Mutating a minibinder against an Agromyces oxidoreductase

The target was a TIGR03667 family PPOX class F420-dependent oxidoreductase from Agromyces.

Target sequence: MTDELRLSDRVRERLAREETIWLTTVNRHGTPVPTPVWFVWSDGELMLLSKPDTPKLANLARNPRTALHFNTDAEGDDVAVFTGSARIGEIGDAPEWTAYAVKYAAAIVRIGYTAERYIAEYSVPVRVEVERVRAW

Starting binder sequence: SKIMSPEAREAARRKRIEQTMEFLKVLIRKFVEKKMPGSDPKAVQKVIDEHVKARRKIVEKIRKIRFDKAAAKAEAEAAAEAN

Backbone model:
Amino acid sequence: MTDELRLSDRVRERLAREETIWLTTVNRHGTPVPTPVWFVWSDGELMLLSKPDTPKLANLARNPRTALHFNTDAEGDDVAVFTGSARIGEIGDAPEWTAYAVKYAAAIVRIGYTAERYIAEYSVPVRVEVERVRAW
Amino acid sequence: SKIMSPEAREAARRKRIEQTMEFLKVLIRKFVEKKMPGSDPKAVQKVIDEHVKARRKIVEKIRKIRFDKAAAKAEAEAAAEAN
């Protein structure tokens, strides 16, 4: 049985348009550690690409529970917080690669990468199945 | 305010499509090679080319929708400023 998330139009727009979201993972000492990541949204999941051997991957391998949140506006409004469970995957197993390419190809060039270099370095996809959304 | 000519807007749109396709070509090659280990390289390349062609159609559709949406927003903002 699958529960479907109910997302407002505003949250759907932010998931499509915004590039950076904070991913919070839990380290070996139980400390939550936020880090900014690029992401795509598809069918109840977020996907991000990570370099290998990073703290976020070690944390998620140990504890797949995670939270994500967008920045608020300057007044602390426009809040969106997501919680769920992550899994670490391999390149080539997800159709959302087109969405990732559409969203970030220009930005990848702008920060000085070729496509080949970026994919070689950010070679570890992480998928978060979102279970709850809190937004206001 | 900065206003791009129709020619400049079309060039920017095509540039975005090509940047997107360069990224996807790398991914598509990795996918196809993983699924066809040990296959004849010419057969592998043919499958890659077919995927690239199909993905380009999808990317062009997506970029057109985004382009049309941005043009509609700009028109609405210009009308609001005129009042």
């Amino acid at each position: 049985m699958t529960d479907e998330l109910r997302l407002s139009d505003r949250v759907r727009e932010r998931l499509a348009r915004e590039e950076t979201i904070w991913l919070t993972t839990v380290n070996r000492h139980g400390t939550p550690v936020p880090t900014p990541v690029w992401f795509v949204w598809s069918d109840g999941e977020l996907m991000l690409l990570s370099k290998p051997d990073t703290p976020k991957l070690a944390n998620l391998a140990r504890n797949p529970r995670t939270a994500l949140h967008f920045n608020t506006d300057a007044e602390g409004d426009d809040v969106a917080v997501f919680t769920g469970s992550a899994r670490i995957g391999e390149i080539g197993d997800a159709p959302e690669w087109t969405a990732y390419a559409v969203k970030y190809a220009a930005a990848i060039v702008r920060i000085g990468y070729t496509a080949e270099r970026y994919i070689a370095e950010y070679s570890v996809p992480v998928r978060v199945e979102v279970e709850r959304v809190r937004a206001w | 305010s900065k206003i791009m000519s129709p020619e400049a807007r079309e060039a920017a749109r095509r540039k975005r499509i090509e940047q997107t396709m360069e990224f996807l070509k790398v991914l598509i090659r990795k996918f196809v090679e993983k699924k066809m280990p040990g296959s004849d390289p010419k057969a592998v390349q043919k499958v890659i080319d077919e995927h690239v062609k199909a993905r380009r159609k999808i990317v062009e559709k997506i970029r057109k929708i985004r382009f049309d949406k941005a043009a509609a927003k700009a028109e609405a903002e210009a009308a609001a400023e005129a009042n």

Every structure and every effect on binding described here came from computation, not from experiment.

1. The first step made V26N and K30R in helix 1 of the starting binder. V26 had rested against target A115, E116 and I119, and K30 against I119. The modelled interface deteriorated sharply, and the binder could not be placed reliably. Polar asparagine may have spoiled a hydrophobic contact, although K30R could have contributed. The starting design remained the parent, meaning the best design so far.

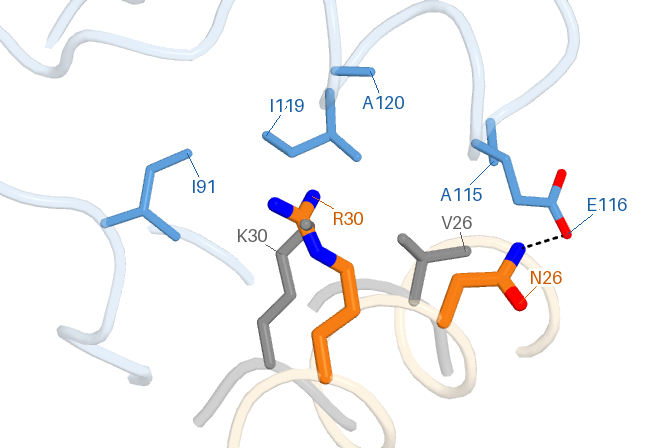
V26N and K30R near target I91, A115, E116, I119 and A120, with old side chains gray, new ones orange and target residues blue. In every panel, a dashed line is a polar contact in that particular model; the text follows the consensus of the predictions, so the two can differ.

2. A12L changed a helix 1 residue with no stable target contact, and R66K a helix 2 residue that only grazed target V102. Computed binding went up, and both mutations were kept. L12 stayed unengaged, while K66 settled against V102 and binder R55 against target T98. This closer fit probably outweighed a new approach between positively charged binder K73 and target R17.

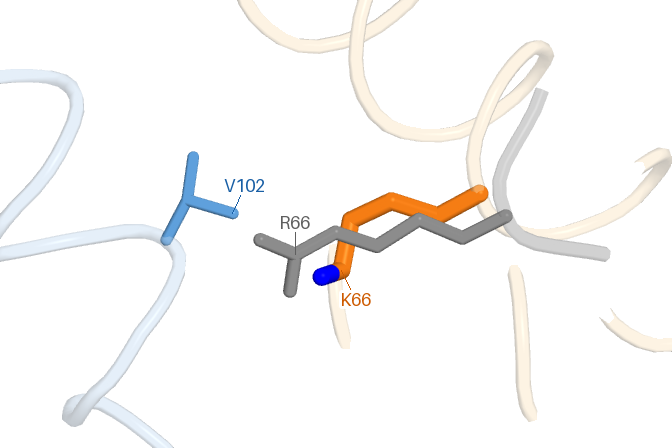
R66K beside target V102.

3. L24N and K30V replaced a leucine lying against target T98 and A101 and the lysine at target I119. The pair was predicted to be strongly deleterious and was discarded. No dependable binding arrangement emerged. Loss of the leucine's nonpolar surface was a plausible cause, but K30 had now been changed in both failed pairs.

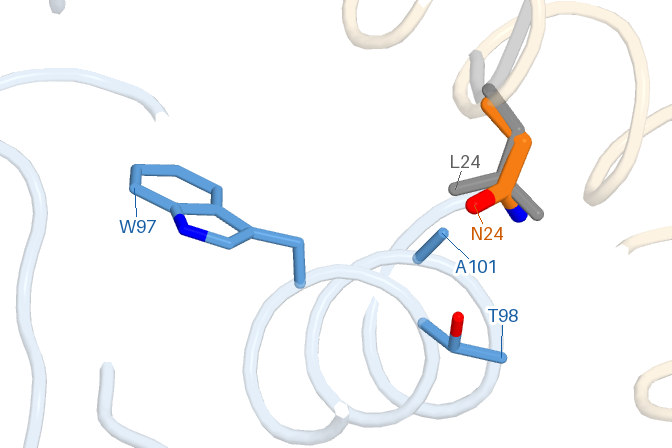
L24N with target W97, T98 and A101.

4. R16Q and V26G altered the residues touching target A106 and the target's A115, E116 and I119 patch, respectively. The modelled interaction got much weaker, so the parent stayed. The binder's position was again uncertain. Glycine removes the side chain and tends to destabilize helices, and together with step 1 this suggested a need for nonpolar bulk at position 26.

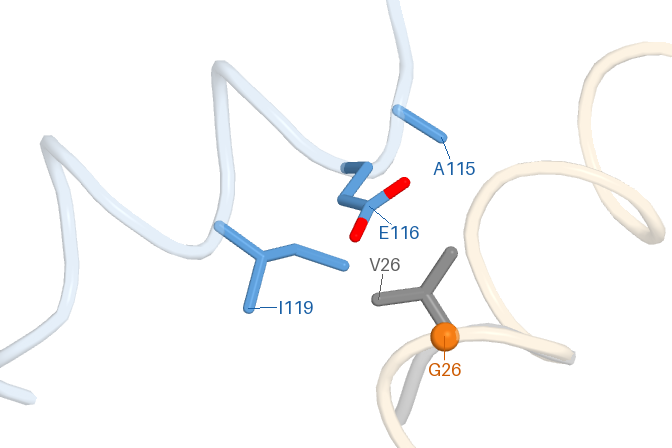
V26G, superimposed on the parent's pose, with target A115, E116 and I119.

5. L24F enlarged the leucine at target T98 and A101, while R63V removed an arginine hydrogen-bonded to the backbone of target V102. Computed binding went down steeply, and neither was kept. V63 touched V102 without the hydrogen bond. F24 and binder F23 both reached target W97, but binder F23, L27 and R55 lost their packing with target Y100, I91 and T98, respectively. The larger ring may have displaced its neighbors.

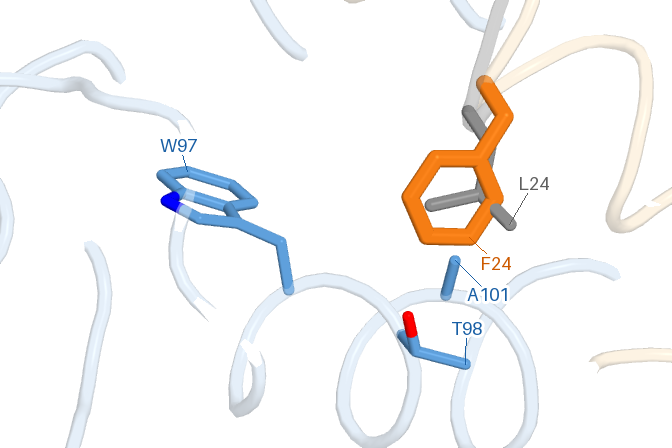
L24F with target W97, T98 and A101.

6. R55K changed an arginine that lay against target T98 and hydrogen-bonded to it. The mutation was predicted to be neutral and was not adopted. Lysine lost the packing but preserved the hydrogen bond, so the extra contact apparently mattered little.

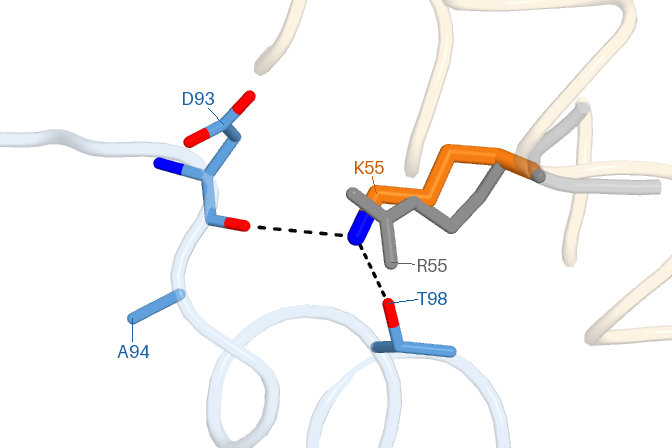
R55K near target D93, A94 and T98.

7. K15L changed a residue with no lasting target contact, and F31I a ring lying on target loop residues G92 and D93. The modelled interface improved, making this variant the parent. L15 remained unengaged, whereas I31 held the loop contacts and added target I91. Binder F23 lost target A115, and binder K30 lost target I119. The added hydrophobic contact may have helped, as may leucine's tendency to form helices, but the two were not separated.

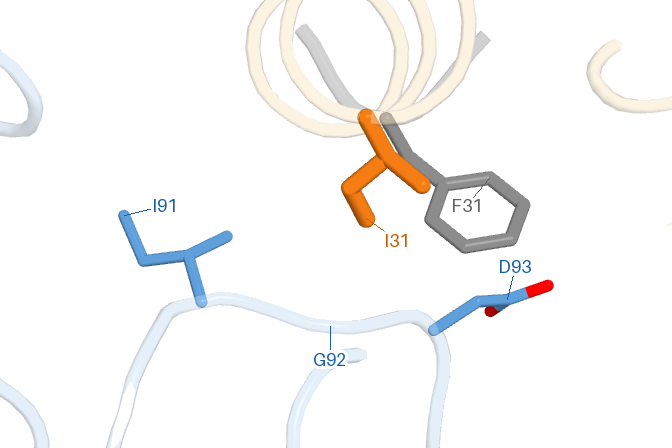
F31I beside target I91, G92 and D93.

8. Q19S shortened a glutamine that spanned target A105, A106 and V109. Computed binding went down, and Q19 was retained. Serine only brushed the two alanines. Binder R16 lost target A106 and binder L27 lost target I91, although binder F23 regained target A115. Serine was probably too short to cover this nonpolar surface.

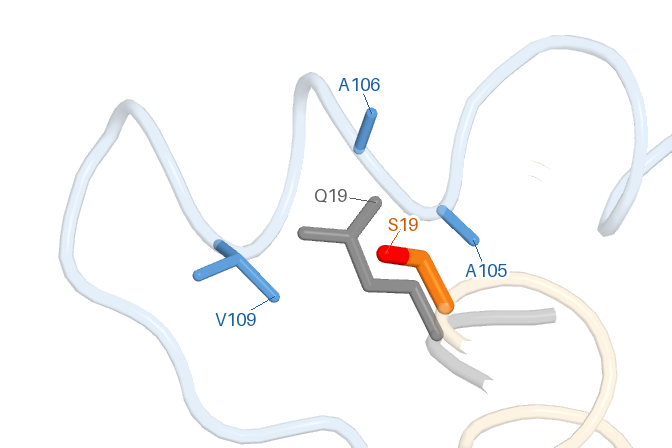
Q19S with target A105, A106 and V109.

9. T20M and I31Y enlarged the residues facing target A101 and V102 and target I91 to D93, respectively. The modelled interaction held about level, and the parent stayed. M20 added target A105, and Y31 traded I91 for target A94 and P95. Elsewhere, binder L24 shifted from target T98 to W97, and binder R55 lost a salt bridge to target D93. Gains and losses may have cancelled.

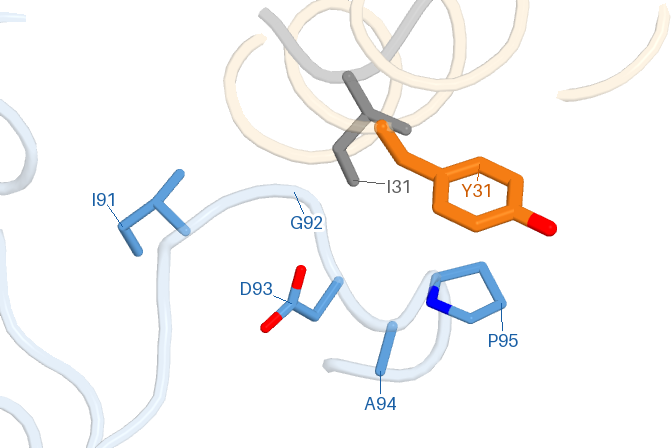
I31Y along target I91, G92, D93, A94 and P95.

10. L24F was combined with R55Q. L24 had touched target T98 and A101, while R55 had a salt bridge to target D93 and a hydrogen bond to T98. The modelled interface deteriorated greatly, and the pair was dropped. Q55 kept only the hydrogen bond. F24 again reached target W97, as did binder F23, which lost target Y118. Crowding by F24 would fit both this result and step 5, although each time an arginine's polar contact also disappeared.

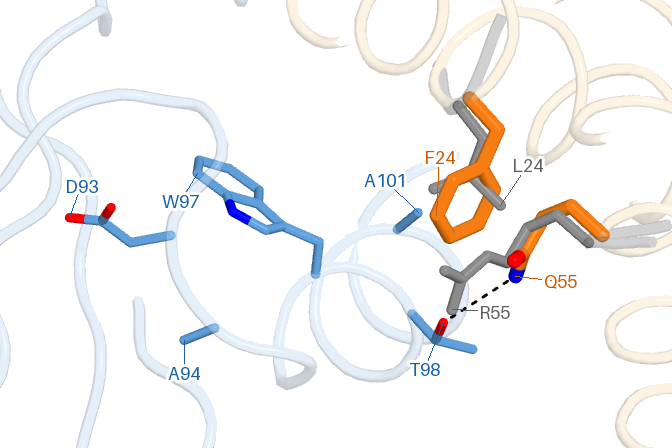
L24F and R55Q with target D93, A94, W97, T98 and A101.

11. I31Y, at the contact with target I91 to D93, was paired with K69E, at a position with no stable target contact. Computed binding was essentially unchanged, and neither was kept. Y31 gave up I91, while binder K30 recovered target I119. As in step 9, the loop seemed to tolerate a ring without clear benefit.

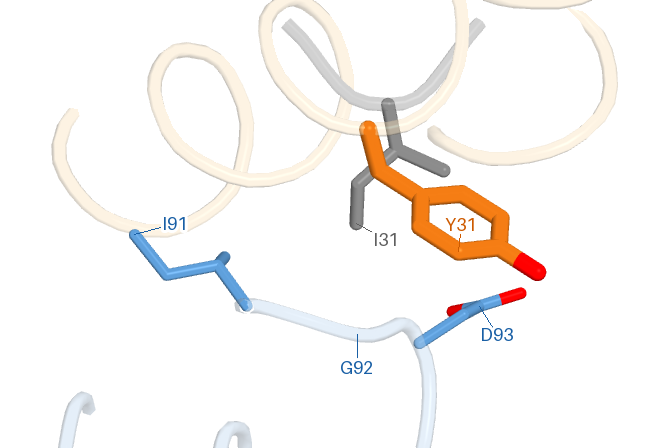
I31Y beside target I91, G92 and D93.

12. E50K and A54K added positive charge at helix 2 positions that made no persistent contact with the target. They were predicted to be neutral and were not carried forward. Neither lysine engaged the target, which probably explained the indifference.

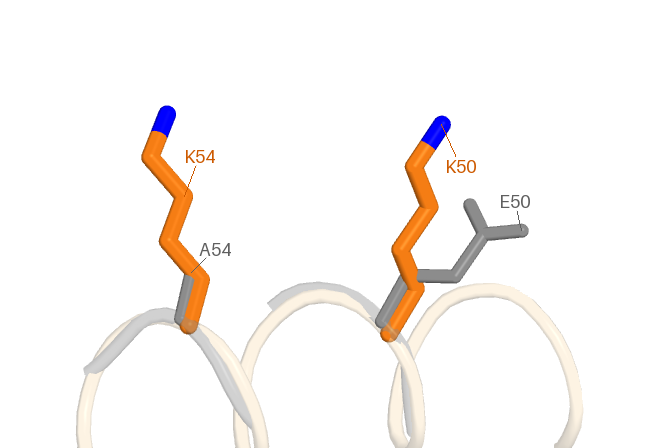
E50K and A54K, with no target residue near enough to draw.

13. R55K was tried on the current parent, where the arginine formed a salt bridge with target D93 and a hydrogen bond with target T98. The modelled interaction stayed about as strong, and R55 remained. Lysine made both interactions, suggesting that either long, positive side chain could serve.

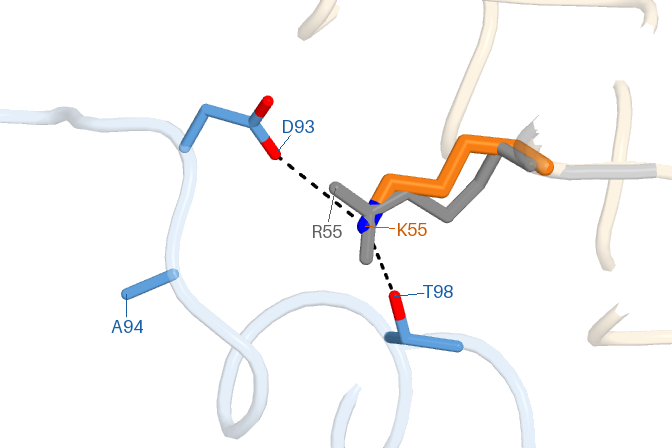
R55K with target D93, A94 and T98.

14. F23V shrank a ring that touched target Y100, A101, I108, Y118 and I119, and I62V trimmed a residue at target V102. Computed binding hardly moved, and the parent was retained. V23 met target A101, A105 and A115, V62 still met V102, and binder R63 gained a hydrogen bond to the V102 backbone. The contacts did not readily explain why losing the ring cost so little.

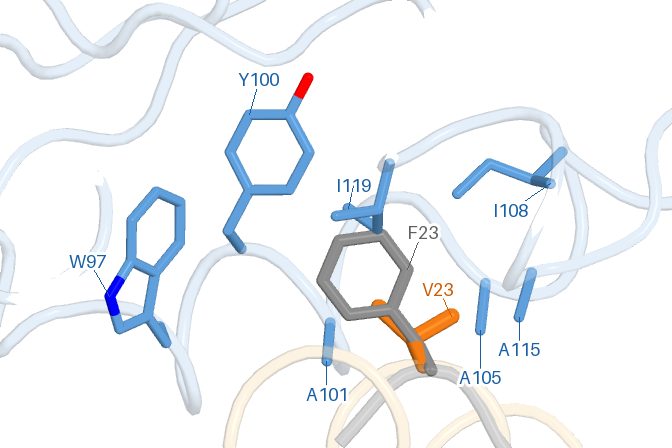
F23V among target W97, Y100, A101, A105, I108, A115 and I119.

15. R16L replaced an arginine resting on target A106. The mutation was predicted to be neutral and was set aside. Leucine made only glancing contact with A106, so close packing there seemed dispensable. This also made V26G the likelier cause of the decline in step 4.

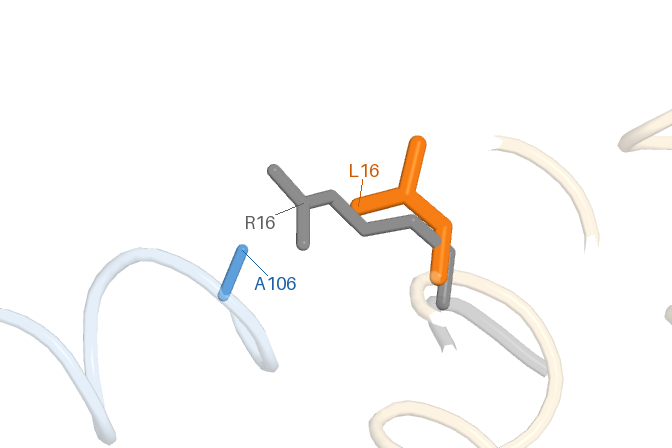
R16L beside target A106.

16. I62V, at the contact with target V102, was made alone. The modelled interface neither improved nor deteriorated appreciably, and I62 stayed. Valine maintained the contact, and binder R63 again bonded to the V102 backbone. I62V was therefore unlikely to have masked a large penalty from F23V in step 14.

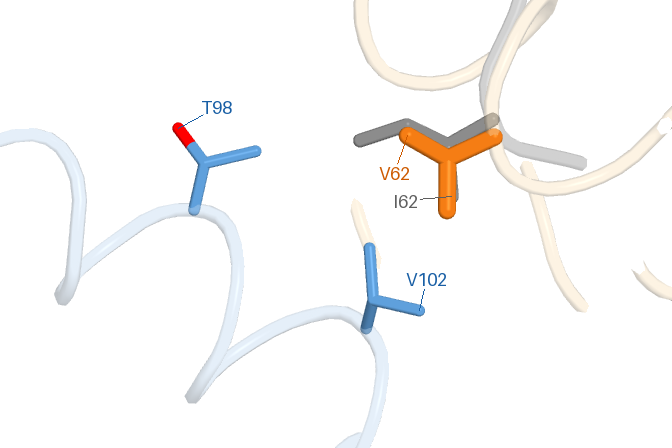
I62V near target T98 and V102.

17. R63W replaced an arginine that, in the parent, only skimmed target V102. The modelled interaction got stronger, and this variant became the parent. Tryptophan sat against V102, and its broad ring probably covered the hydrophobic valine better than the charged arginine had. Here the gain could be assigned to a single mutation.

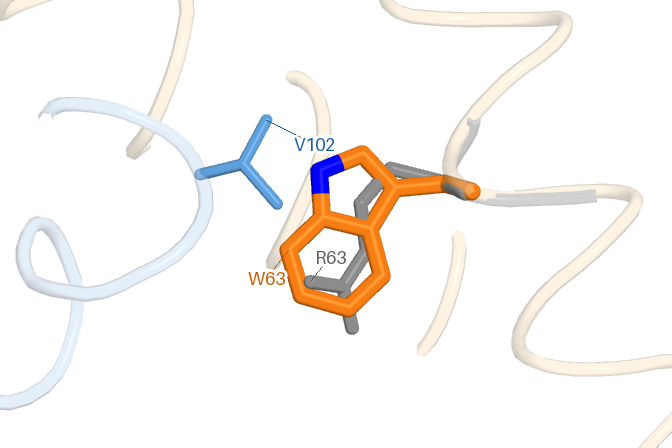
R63W beside target V102.

18. R14Q removed a charge from a helix 1 position without a consistent target contact. Computed binding remained about the same, and the mutation was not kept. Q14 also lacked a partner, and a shift of binder Q19 from target A106 to V109 appeared to matter little.

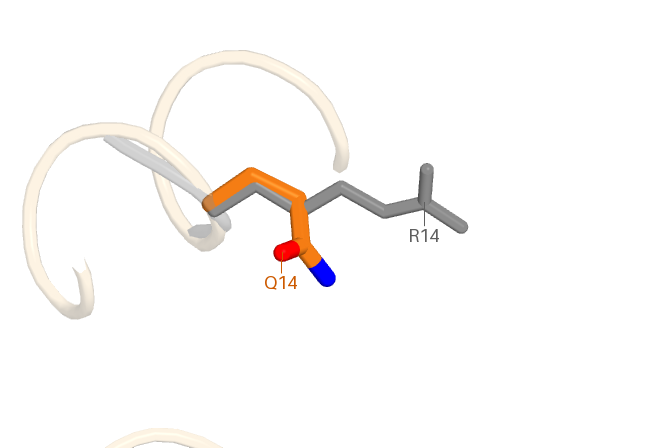
R14Q, with no target residue near enough to draw.

19. R55K was paired with F67M. R55 had leaned on target T98 and hydrogen-bonded to it, while F67 had no stable target contact. The pair was predicted to be neutral, leaving the parent in place. K55 kept the hydrogen bond and exchanged the packing for a salt bridge to target D93, and M67 stayed unengaged. Lysine and arginine again seemed interchangeable.

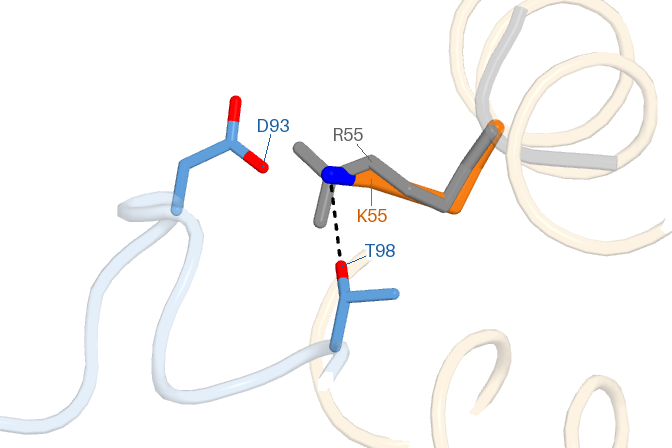
R55K with target D93 and T98.

The best design came from step 17 and carried A12L, K15L, F31I, R63W and R66K. Its computed binding was far better than that of the starting design, and its interface was predicted with confidence.

Final binder sequence: SKIMSPEAREALRRLRIEQTMEFLKVLIRKIVEKKMPGSDPKAVQKVIDEHVKARRKIVEKIWKIKFDKAAAKAEAEAAAEAN

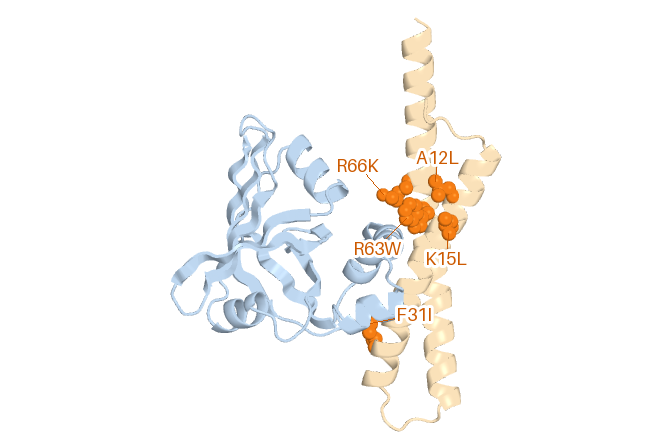
The final complex, with the target pale blue, the binder pale orange and side chains that differ from the start as orange spheres.

For this target, the predictions favored a largely nonpolar interface carried by binder helix 1. Binder T20, F23, L24, V26 and L27 covered the target's helical surface around W97, A101 and I119. Medium-sized aliphatic side chains looked safest at binder positions 24 and 26, and lysine at 30, although none of these was mutated alone. Position 19 favored glutamine's reach over serine, whereas position 23 tolerated valine despite its ring's extensive contacts. At the target loop, binder I31 met I91 and G92, with tyrosine also tolerated, and the untested binder K34 formed a salt bridge with target E90.

On binder helix 2, the predictions favored surrounding target V102 with tryptophan at 63, isoleucine or valine at 62, and possibly lysine at 66. Position 55 suited a positively charged hydrogen-bond donor near target D93 and T98. The changes to avoid were serine at 19 and, on the less certain evidence of paired mutations, asparagine or phenylalanine at 24, asparagine or glycine at 26, arginine or valine at 30, glutamine at 55 and valine at 63.